A nanobody against a Knr4/Smi1-like domain protein from Lactobacillales

Target sequence: MWLELLEKIERIESGYGEKLNSPINLDKIKSLSKNEINEVKIFIEQEYSRFLTKVNGLDFNGSVLYGLKTDDNCSAEVYDFFEYNNIWHEVEENKPFVFIGENNISWFVHNPSNDEYLELDMPSAEVVEKFNSLDDLLESFLSDAIEYAS

Starting nanobody: QVQLQESGGGLVAAGGSLRLSCAASGNIEGINSMGWYRQAPGKERELVASIYIDGRTYYADSVKGRFTISRDNAKNTVYLAMASLKPEDTAVYYCAALYLERNYHGKIRRYPKFYWGQGTQVTVSS

Predicted complex (target, then binder):
Amino acid sequence: MWLELLEKIERIESGYGEKLNSPINLDKIKSLSKNEINEVKIFIEQEYSRFLTKVNGLDFNGSVLYGLKTDDNCSAEVYDFFEYNNIWHEVEENKPFVFIGENNISWFVHNPSNDEYLELDMPSAEVVEKFNSLDDLLESFLSDAIEYAS
Amino acid sequence: QVQLQESGGGLVAAGGSLRLSCAASGNIEGINSMGWYRQAPGKERELVASIYIDGRTYYADSVKGRFTISRDNAKNTVYLAMASLKPEDTAVYYCAALYLERNYHGKIRRYPKFYWGQGTQVTVSS
Repeated sequence: MWLELLEKIERIESGYGEKLNSPINLDKIKSLSKNEINEVKIFIEQEYSRFLTKVNGLDFNGSVLYGLKTDDNCSAEVYDFFEYNNIWHEVEENKPFVFIGENNISWFVHNPSNDEYLELDMPSAEVVEKFNSLDDLLESFLSDAIEYAS
Repeated sequence: QVQLQESGGGLVAAGGSLRLSCAASGNIEGINSMGWYRQAPGKERELVASIYIDGRTYYADSVKGRFTISRDNAKNTVYLAMASLKPEDTAVYYCAALYLERNYHGKIRRYPKFYWGQGTQVTVSS
């Protein structure tokens, strides 16, 4: 389960004198997405909130999961979910996807049109791997992040 | 910051050839891949070809067999050799670098971003 992997990352970060980002409140999630693309907003509210209520994004040695910038966390190292989706959507091949995170070689995304979770090659957007769920994507992502850091 | 300078565009007859160049300068050590994108009027930028840091290449299906991407590491320059050009290849061609800035607790930290050149016009006449 990815919660155990997150706990392991927390212990590693503690060794550097760092803490993981504080979780975000569900009420704040619902209020932040008024002006955003509907598919991205829906994904955050229905699926990704399960991660955000544990940690508001993550940057673990270049393995990045997006979070939500808010007024009270503007000094935190949060890679904003909407900001990065806007960046990636500047390229036509990327437009079908909701981008969840990335590492040195891949993007990790949700395709809302067929409910697939994918690892995409960066920058070609070719499919590298398919996951059955957000939970499986997060487990694979965090497991690889820990392996690359060791 | 990374700066990208394109050159080599122009007007060419169908079936002709062009070679685009893109010189990278500035803080180039974080570049993960470089490539060429193109934008026709009224369309978004689309990927044409990429060259990865490890030397692998990628080509869009529409240009496979006609275009070749290559890199001169000594000059930090990427080239796009375009052959058998078609009117459909008419676009502004942008050099792009996918930059992964890394400095994390004394290790490199990621900050993924596209850097874009100014663009060079390629026009293929029928």

The site on this Knr4/Smi1-like protein includes a helical face bearing Y84, W88 and V91, the nearby E102 and N104, and a stretch from D121 to E126. The starting nanobody covers the helical face with CDR3 and framework residues, sets CDR2 against D121 to E126, and reaches target E13 and E77 with the middle of CDR3. Numbering runs sequentially along each chain rather than following an antibody scheme, and every edited position is the binder's. All structures and binding outcomes here are computed, not measured.

The starting design is the current lead. The first variant changes L to F at position 98, R to A at 109 and R to K at 110, all in CDR3, and ranks far lower. In the lead, L98 rests against target W88 and M122, R109 forms a salt bridge with target E77, and R110 grazes target Y79. The variant has no reliable placement on the target, so the fault cannot be traced to one edit.

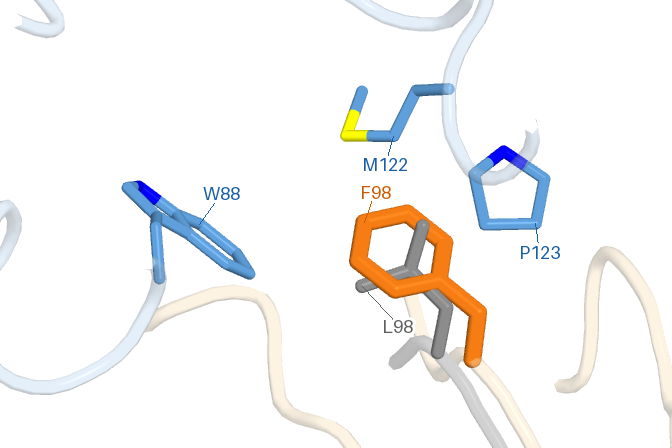
L to F at binder position 98 near target W88, M122 and P123, with the old side chain gray, the new one orange and target residues blue. Throughout, dashed lines are the polar contacts of just the one model drawn; a bond that most other predictions lack is treated as absent in the text.

Changing I to T at position 108 leaves computed binding about level, and the lead stays. This CDR3 isoleucine has no consistent contact, and threonine only brushes target E77, so the interface seems to ask little of the position.

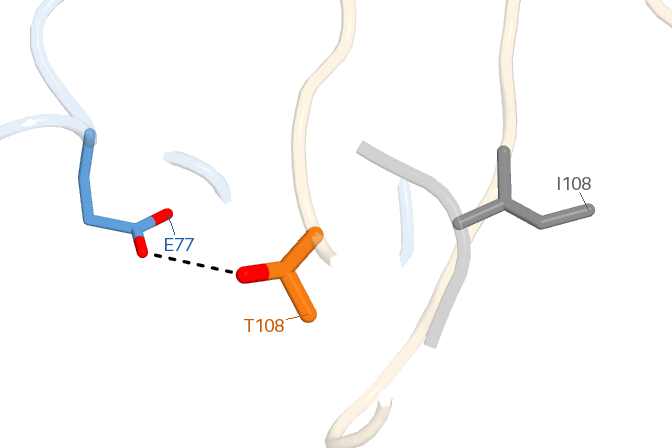
I to T at position 108 near target E77, with the old binder overlaid on the new pose.

With S to A at position 33, Y to L at 58 and R to K at 109, the nanobody is much less likely to bind, by the model. S33 in CDR1 only skims target P123, while Y58 in CDR2 lies against target S124 and E126. Lysine keeps the charge that pairs with target E77, but leucine gives up a flat ring. No dependable pose emerges to show which matters.

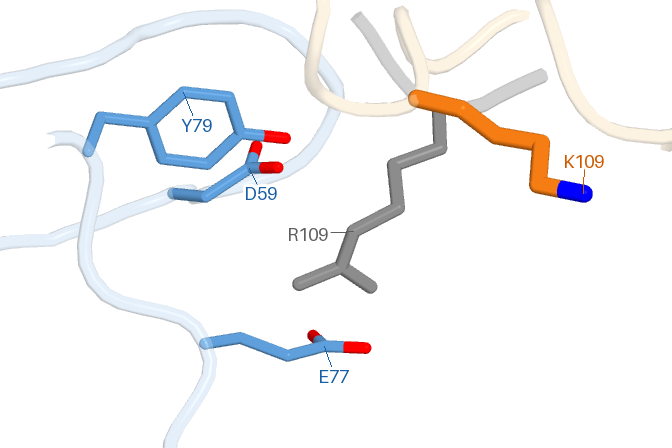
R to K at position 109 near target D59, E77 and Y79, with the variant overlaid on the earlier pose.

The next variant combines S to L at position 33, R to M at 56 and F to M at 114, and computed binding goes down sharply. Binder S33 and R56 have only marginal contacts, with target P123 and D121 respectively, whereas F114 in CDR3 sits against target W88 and V91. Losing that ring is a plausible cause, though the edits are not separated and the docking is uncertain.

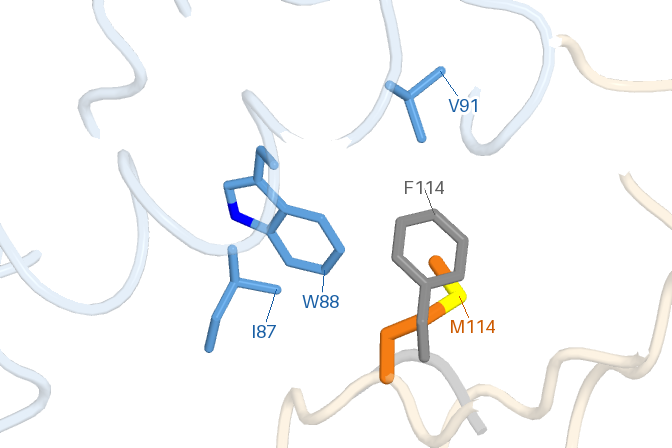
F to M at position 114 near target I87, W88 and V91.

L to F at position 98, R to G at 102 and Y to H at 104 together are predicted to weaken binding. F98 keeps the leucine's contacts and adds target W107 and P123. Glycine drops a faint contact with target N104, and histidine loses the tyrosine's hydrogen bond to target E13 and its packing with F60, just grazing N61. Those losses may outweigh the gain, or the larger residue at 98 may itself carry a cost.

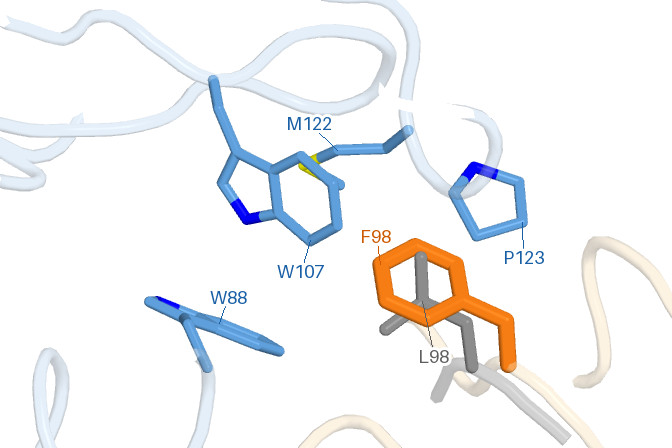
L to F at position 98 among target W88, W107, M122 and P123.

A variant carrying Y to F at position 52, R to N at 102 and R to G at 109 ranks far lower. Phenylalanine lacks the hydroxyl for Y52's hydrogen bond to target D121, and glycine cannot pair with target E77. Two positive charges also disappear opposite an acidic target. Any of these could explain why the model cannot settle on a pose.

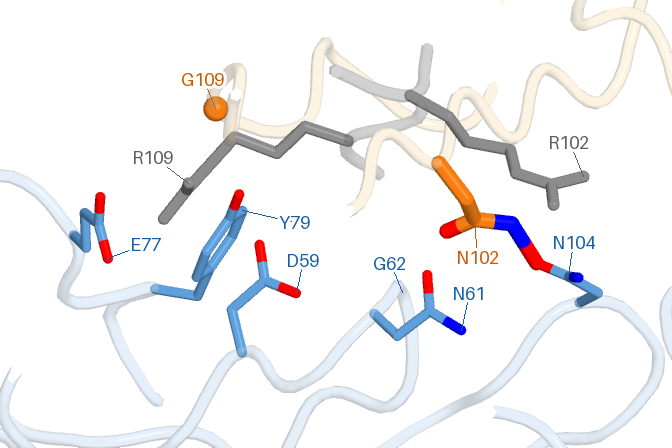
R to N at position 102 and R to G at 109, with target D59, N61, G62, E77, Y79 and N104.

S to K at position 33, Y to F at 52 and L to F at 100 are predicted to destabilize the complex greatly. The lead's S33 and Y52 sit by target P123, and its L100 nestles against target N104 and M122. Larger side chains at 33 and 100 might crowd this area, but without a trustworthy pose that remains a guess.

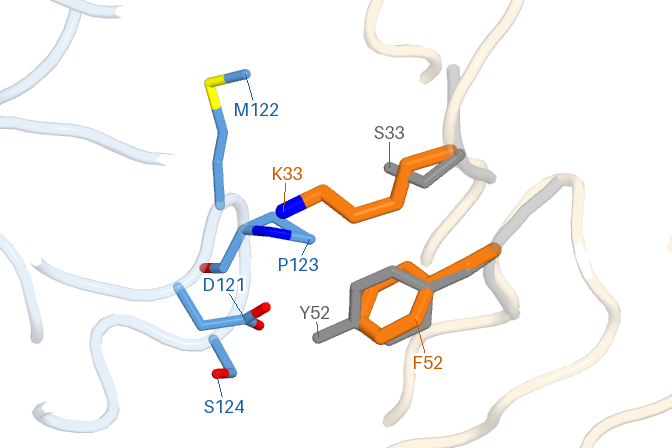
Y to F at position 52 and S to K at 33 near target D121 to S124, with the variant overlaid on the earlier pose.

Computed binding falls steeply with Y to W at position 52, Y to N at 58 and R to N at 110. Both CDR2 tyrosines that face target D121 to E126 are replaced, one by a bulkier ring and one by a small amide, and the arginine near target Y79 goes too. The variant finds no clear binding mode.

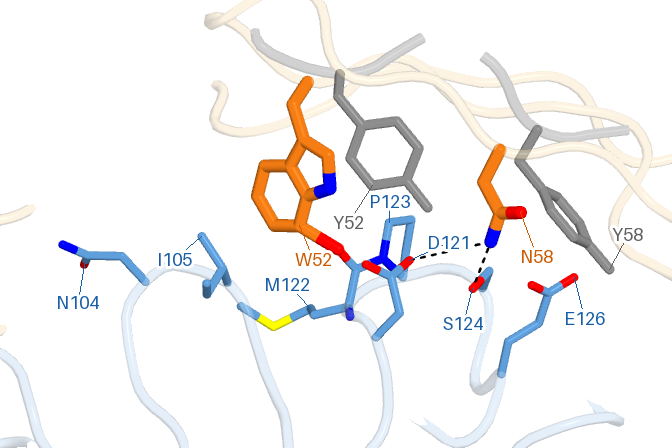
Y to W at position 52 and Y to N at 58, with target N104, I105, D121 to S124 and E126.

Y to M at position 58, alone, ranks far lower. The tyrosine's contact with target S124 and E126 gives way to an unreliable pose, so this edit is sufficient to disrupt the modelled complex. A flexible hydrophobic chain appears to be a poor substitute for a flat ring with a polar tip on this polar patch.

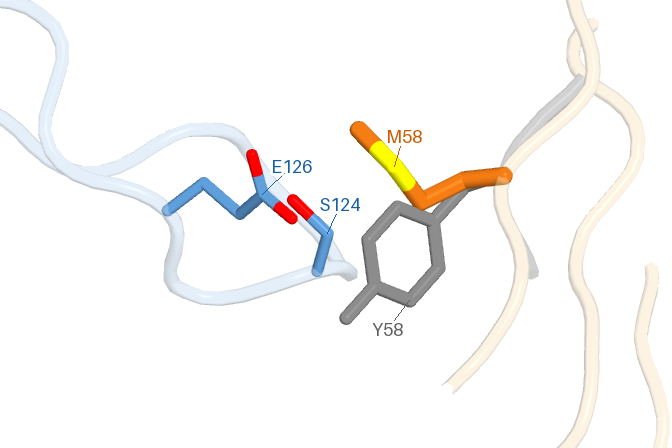
Y to M at position 58 beside target S124 and E126.

The model finds binding far less likely after Y to T at position 58, K to T at 107 and R to Y at 110. Binder K107 has no lasting contact and R110 only a slight one. Removing the ring at 58 could again account for the uncertain docking, though the other edits may contribute.

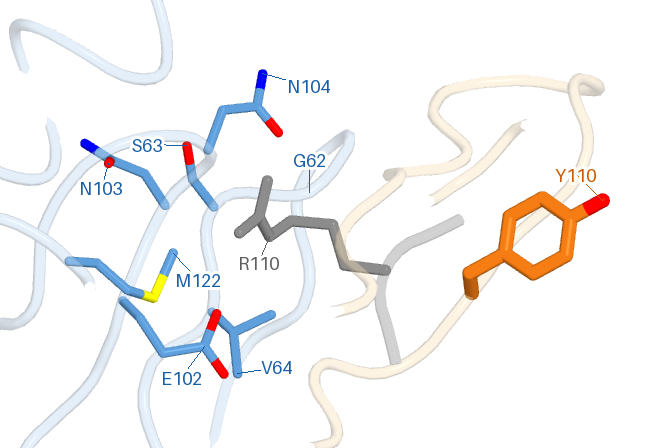
R to Y at position 110 near target G62, V64, E102 and N104, with the variant overlaid on the earlier pose.

I to T at position 28, I to V at 53 and P to S at 112 are predicted to strengthen binding, and this variant becomes the current lead. Positions 28 and 53, in CDR1 and CDR2, stay off the target. In CDR3, proline lies against target Y84, W88 and E102, while serine keeps the W88 contact and adds hydrogen bonds to E102 and, through backbone, to Y84. Binder L98 also reaches target P123, binder W116 gains a hydrogen bond to target E90, and binder E44 loses its salt bridge to target K95. Serine, which can donate hydrogen bonds where proline cannot, is the likeliest contributor, but it is not tested alone.

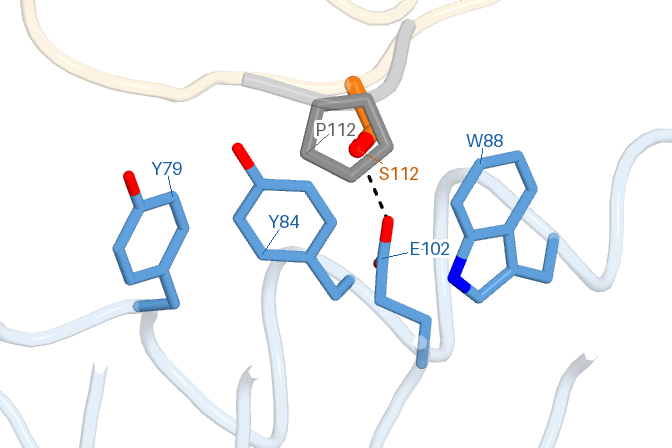
P to S at position 112 among target Y79, Y84, W88 and E102.

Computed binding goes up with R to Y at position 102, which is carried forward. In the lead it replaces, this arginine forms a salt bridge with target E102 and hydrogen bonds to N104 and the G62 and N103 backbone. Tyrosine instead lies against target N61 and G62, bonding to the N61 backbone. Binder R110 gains a hydrogen bond to target N104 and now holds those same polar partners, so the edit may help by leaving one arginine to fill the site.

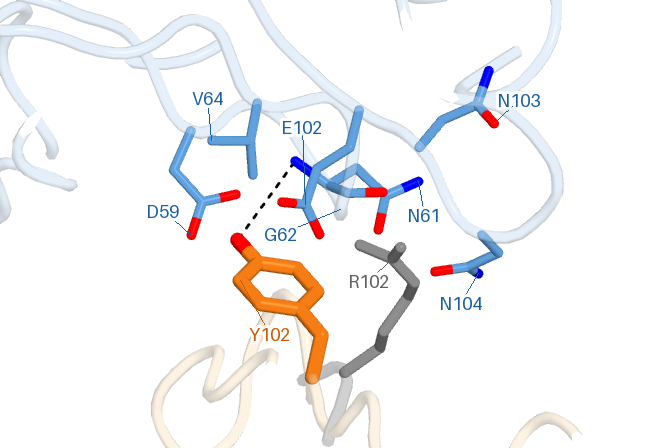
R to Y at position 102, with target N61, G62, E102, N103 and N104.

Y to K at position 102, Y to M at 104 and R to K at 110 rank lower together. Both replaced tyrosines lose their contacts, Y102 with target N61 and G62, and Y104 with target E13, F60 and N61. Lysine at 110 retains only a backbone hydrogen bond with target Y79. It has arginine's charge but not the broad guanidinium group that can serve several acceptors, which may explain part of the decline.

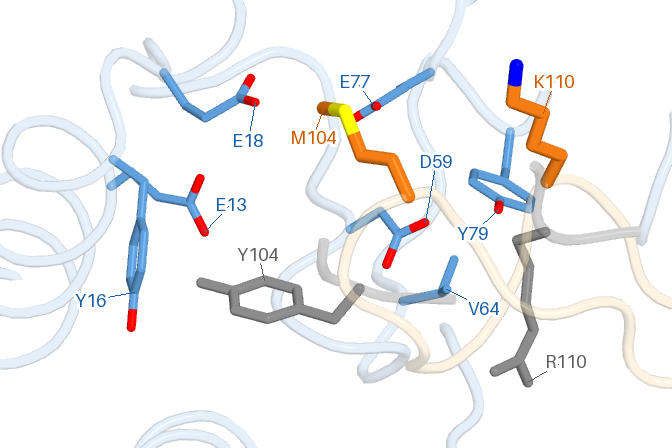
R to K at position 110 and Y to M at 104, with target E13, Y16, V64, E77 and Y79.

S to E at position 50, L to K at 98 and S to H at 112 are predicted to weaken binding severely. They put an acid near target P123, a positive charge against hydrophobic target W88 and M122, and a bulky ring where serine bonds to target E102. Each is a plausible mismatch, and no credible pose is available to distinguish them.

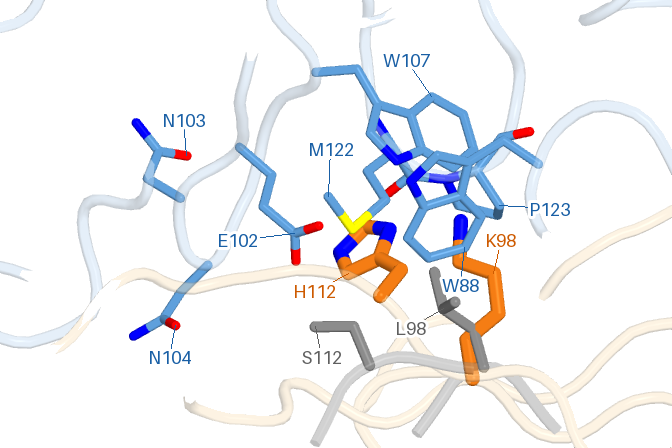
S to H at position 112 and L to K at 98 near target W88, E102 and M122, with the variant overlaid on the earlier pose.

The variant with S to A at position 33, Y to T at 52 and K to R at 113 ranks far higher and becomes the current lead. Alanine keeps the contact that serine by now makes with target P123, and arginine, like lysine, only skims target I87 and W88. Threonine gives up the hydrogen bond to target D121 and just brushes M122 and P123. In the framework, E46 leaves like-charged target E93, but E44 nears like-charged E92 and leaves K95, and R45 loses its backbone bond to E92. These contacts do not explain so large a gain. Binder R56 forms a salt bridge with target D121 in this design, so a smaller residue at 52 may make room for it.

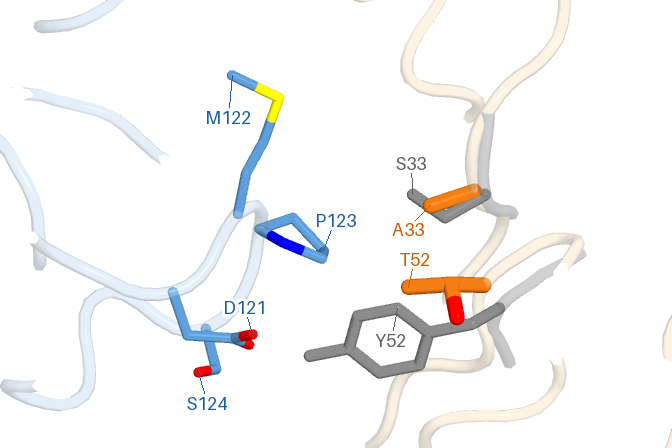
Y to T at position 52 and S to A at 33 beside target D121 to S124.

Y to H at position 58, L to I at 100 and H to Y at 105 make binding less likely, by the model. Histidine preserves the contacts with target S124 and E126 and adds a hydrogen bond to E126, while position 105 stays clear of the target. Isoleucine loses target M122 and only grazes N104. Binder R110 and S112 lose packing with target V64 and Y84 respectively, although R109 picks up Y79. Isoleucine's different branching is a possible cause, but it is not isolated.

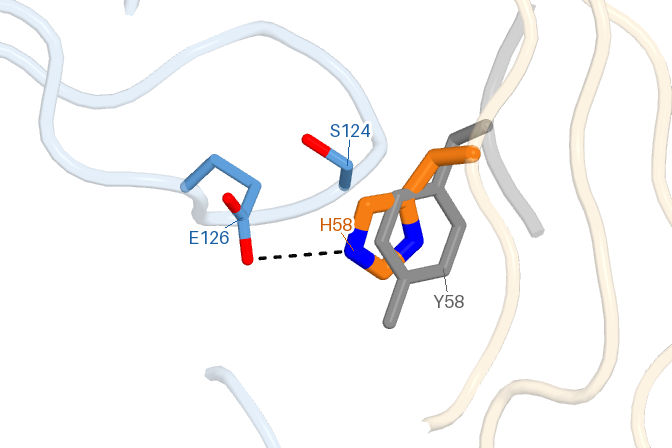
Y to H at position 58 beside target S124 and E126.

Changing only R to F at position 110 is predicted to destabilize the complex markedly. Arginine forms a salt bridge with target E102, hydrogen bonds to N104 and the G62 backbone, and lies against V64 and Y79. Phenylalanine merely brushes target Y79 and Y84, and the nanobody moves, with its Y102 settling against target G62. The site evidently favors a charged hydrogen bond donor over a nonpolar ring.

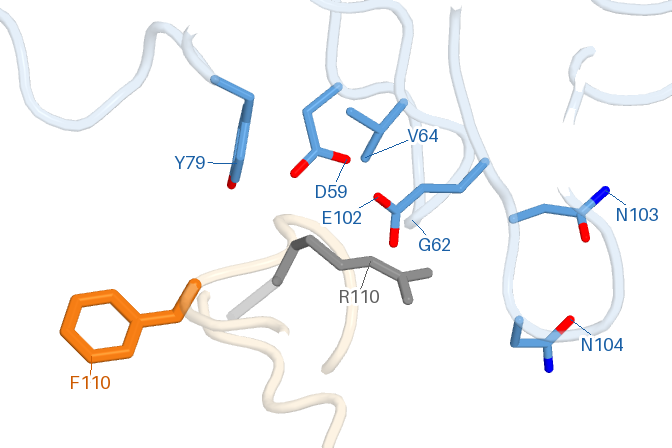
R to F at position 110, with target G62, V64, Y79, E102 and N104.

F to H at position 114, also alone, sends computed binding far down. Phenylalanine fills a hydrophobic patch formed by target W88, V91 and W107, and with histidine the model cannot place the nanobody reliably. A smaller, polar ring probably suits that patch poorly.

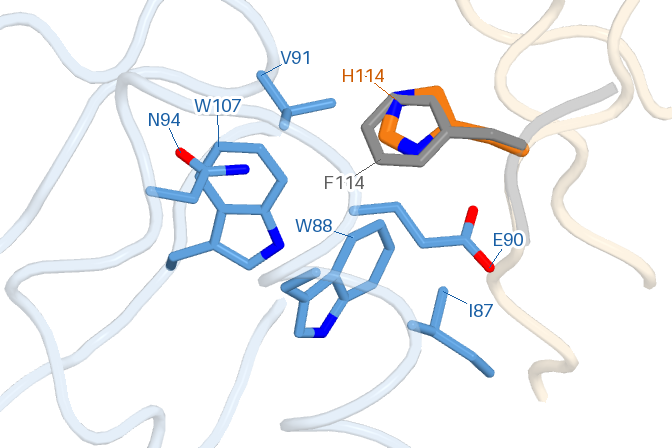
F to H at position 114 near target W88, V91 and W107.

The best design overall ranks far higher than the start and has a confidently predicted interface. It carries T28, A33, T52, V53, Y102, S112 and R113.

Final nanobody: QVQLQESGGGLVAAGGSLRLSCAASGNTEGINAMGWYRQAPGKERELVASITVDGRTYYADSVKGRFTISRDNAKNTVYLAMASLKPEDTAVYYCAALYLEYNYHGKIRRYSRFYWGQGTQVTVSS

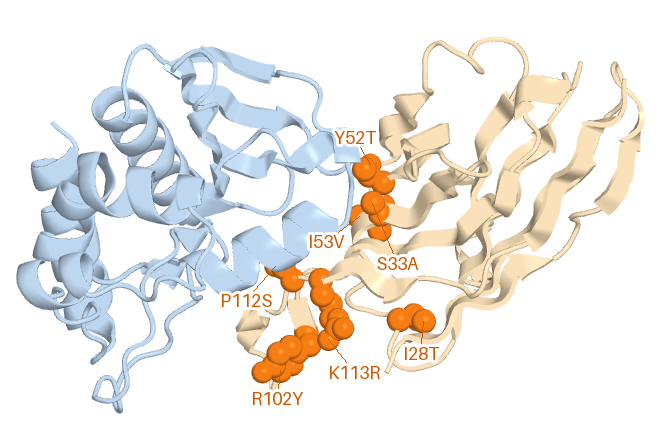
The final complex, with the target pale blue, the binder pale orange and side chains that differ from the start as orange spheres.

The predictions favor hydrophobic cover for target W88, V91, W107 and M122, joined to polar contacts around target E102. The firmest preferences, each from a single edit, are phenylalanine at binder position 114 for the hydrophobic patch, arginine at 110 for target E102, N104 and G62, and tyrosine at 58 against target S124 and E126. Tyrosine is also preferred to arginine at 102, although it is not among the final design's main contacts.

With less certainty, the predictions favor leucines at binder positions 98 and 100, a small hydrogen bond donor at 112, and small residues at 33 and 52, with R56 meeting target D121. Framework Y37 and W116 cover target V91 and L47 meets S124, but none of these is varied. The edits to avoid are a polar ring at 114, a nonpolar ring at 110 and loss of the ring at 58, and probably also charge at 98 or added bulk beside target P123.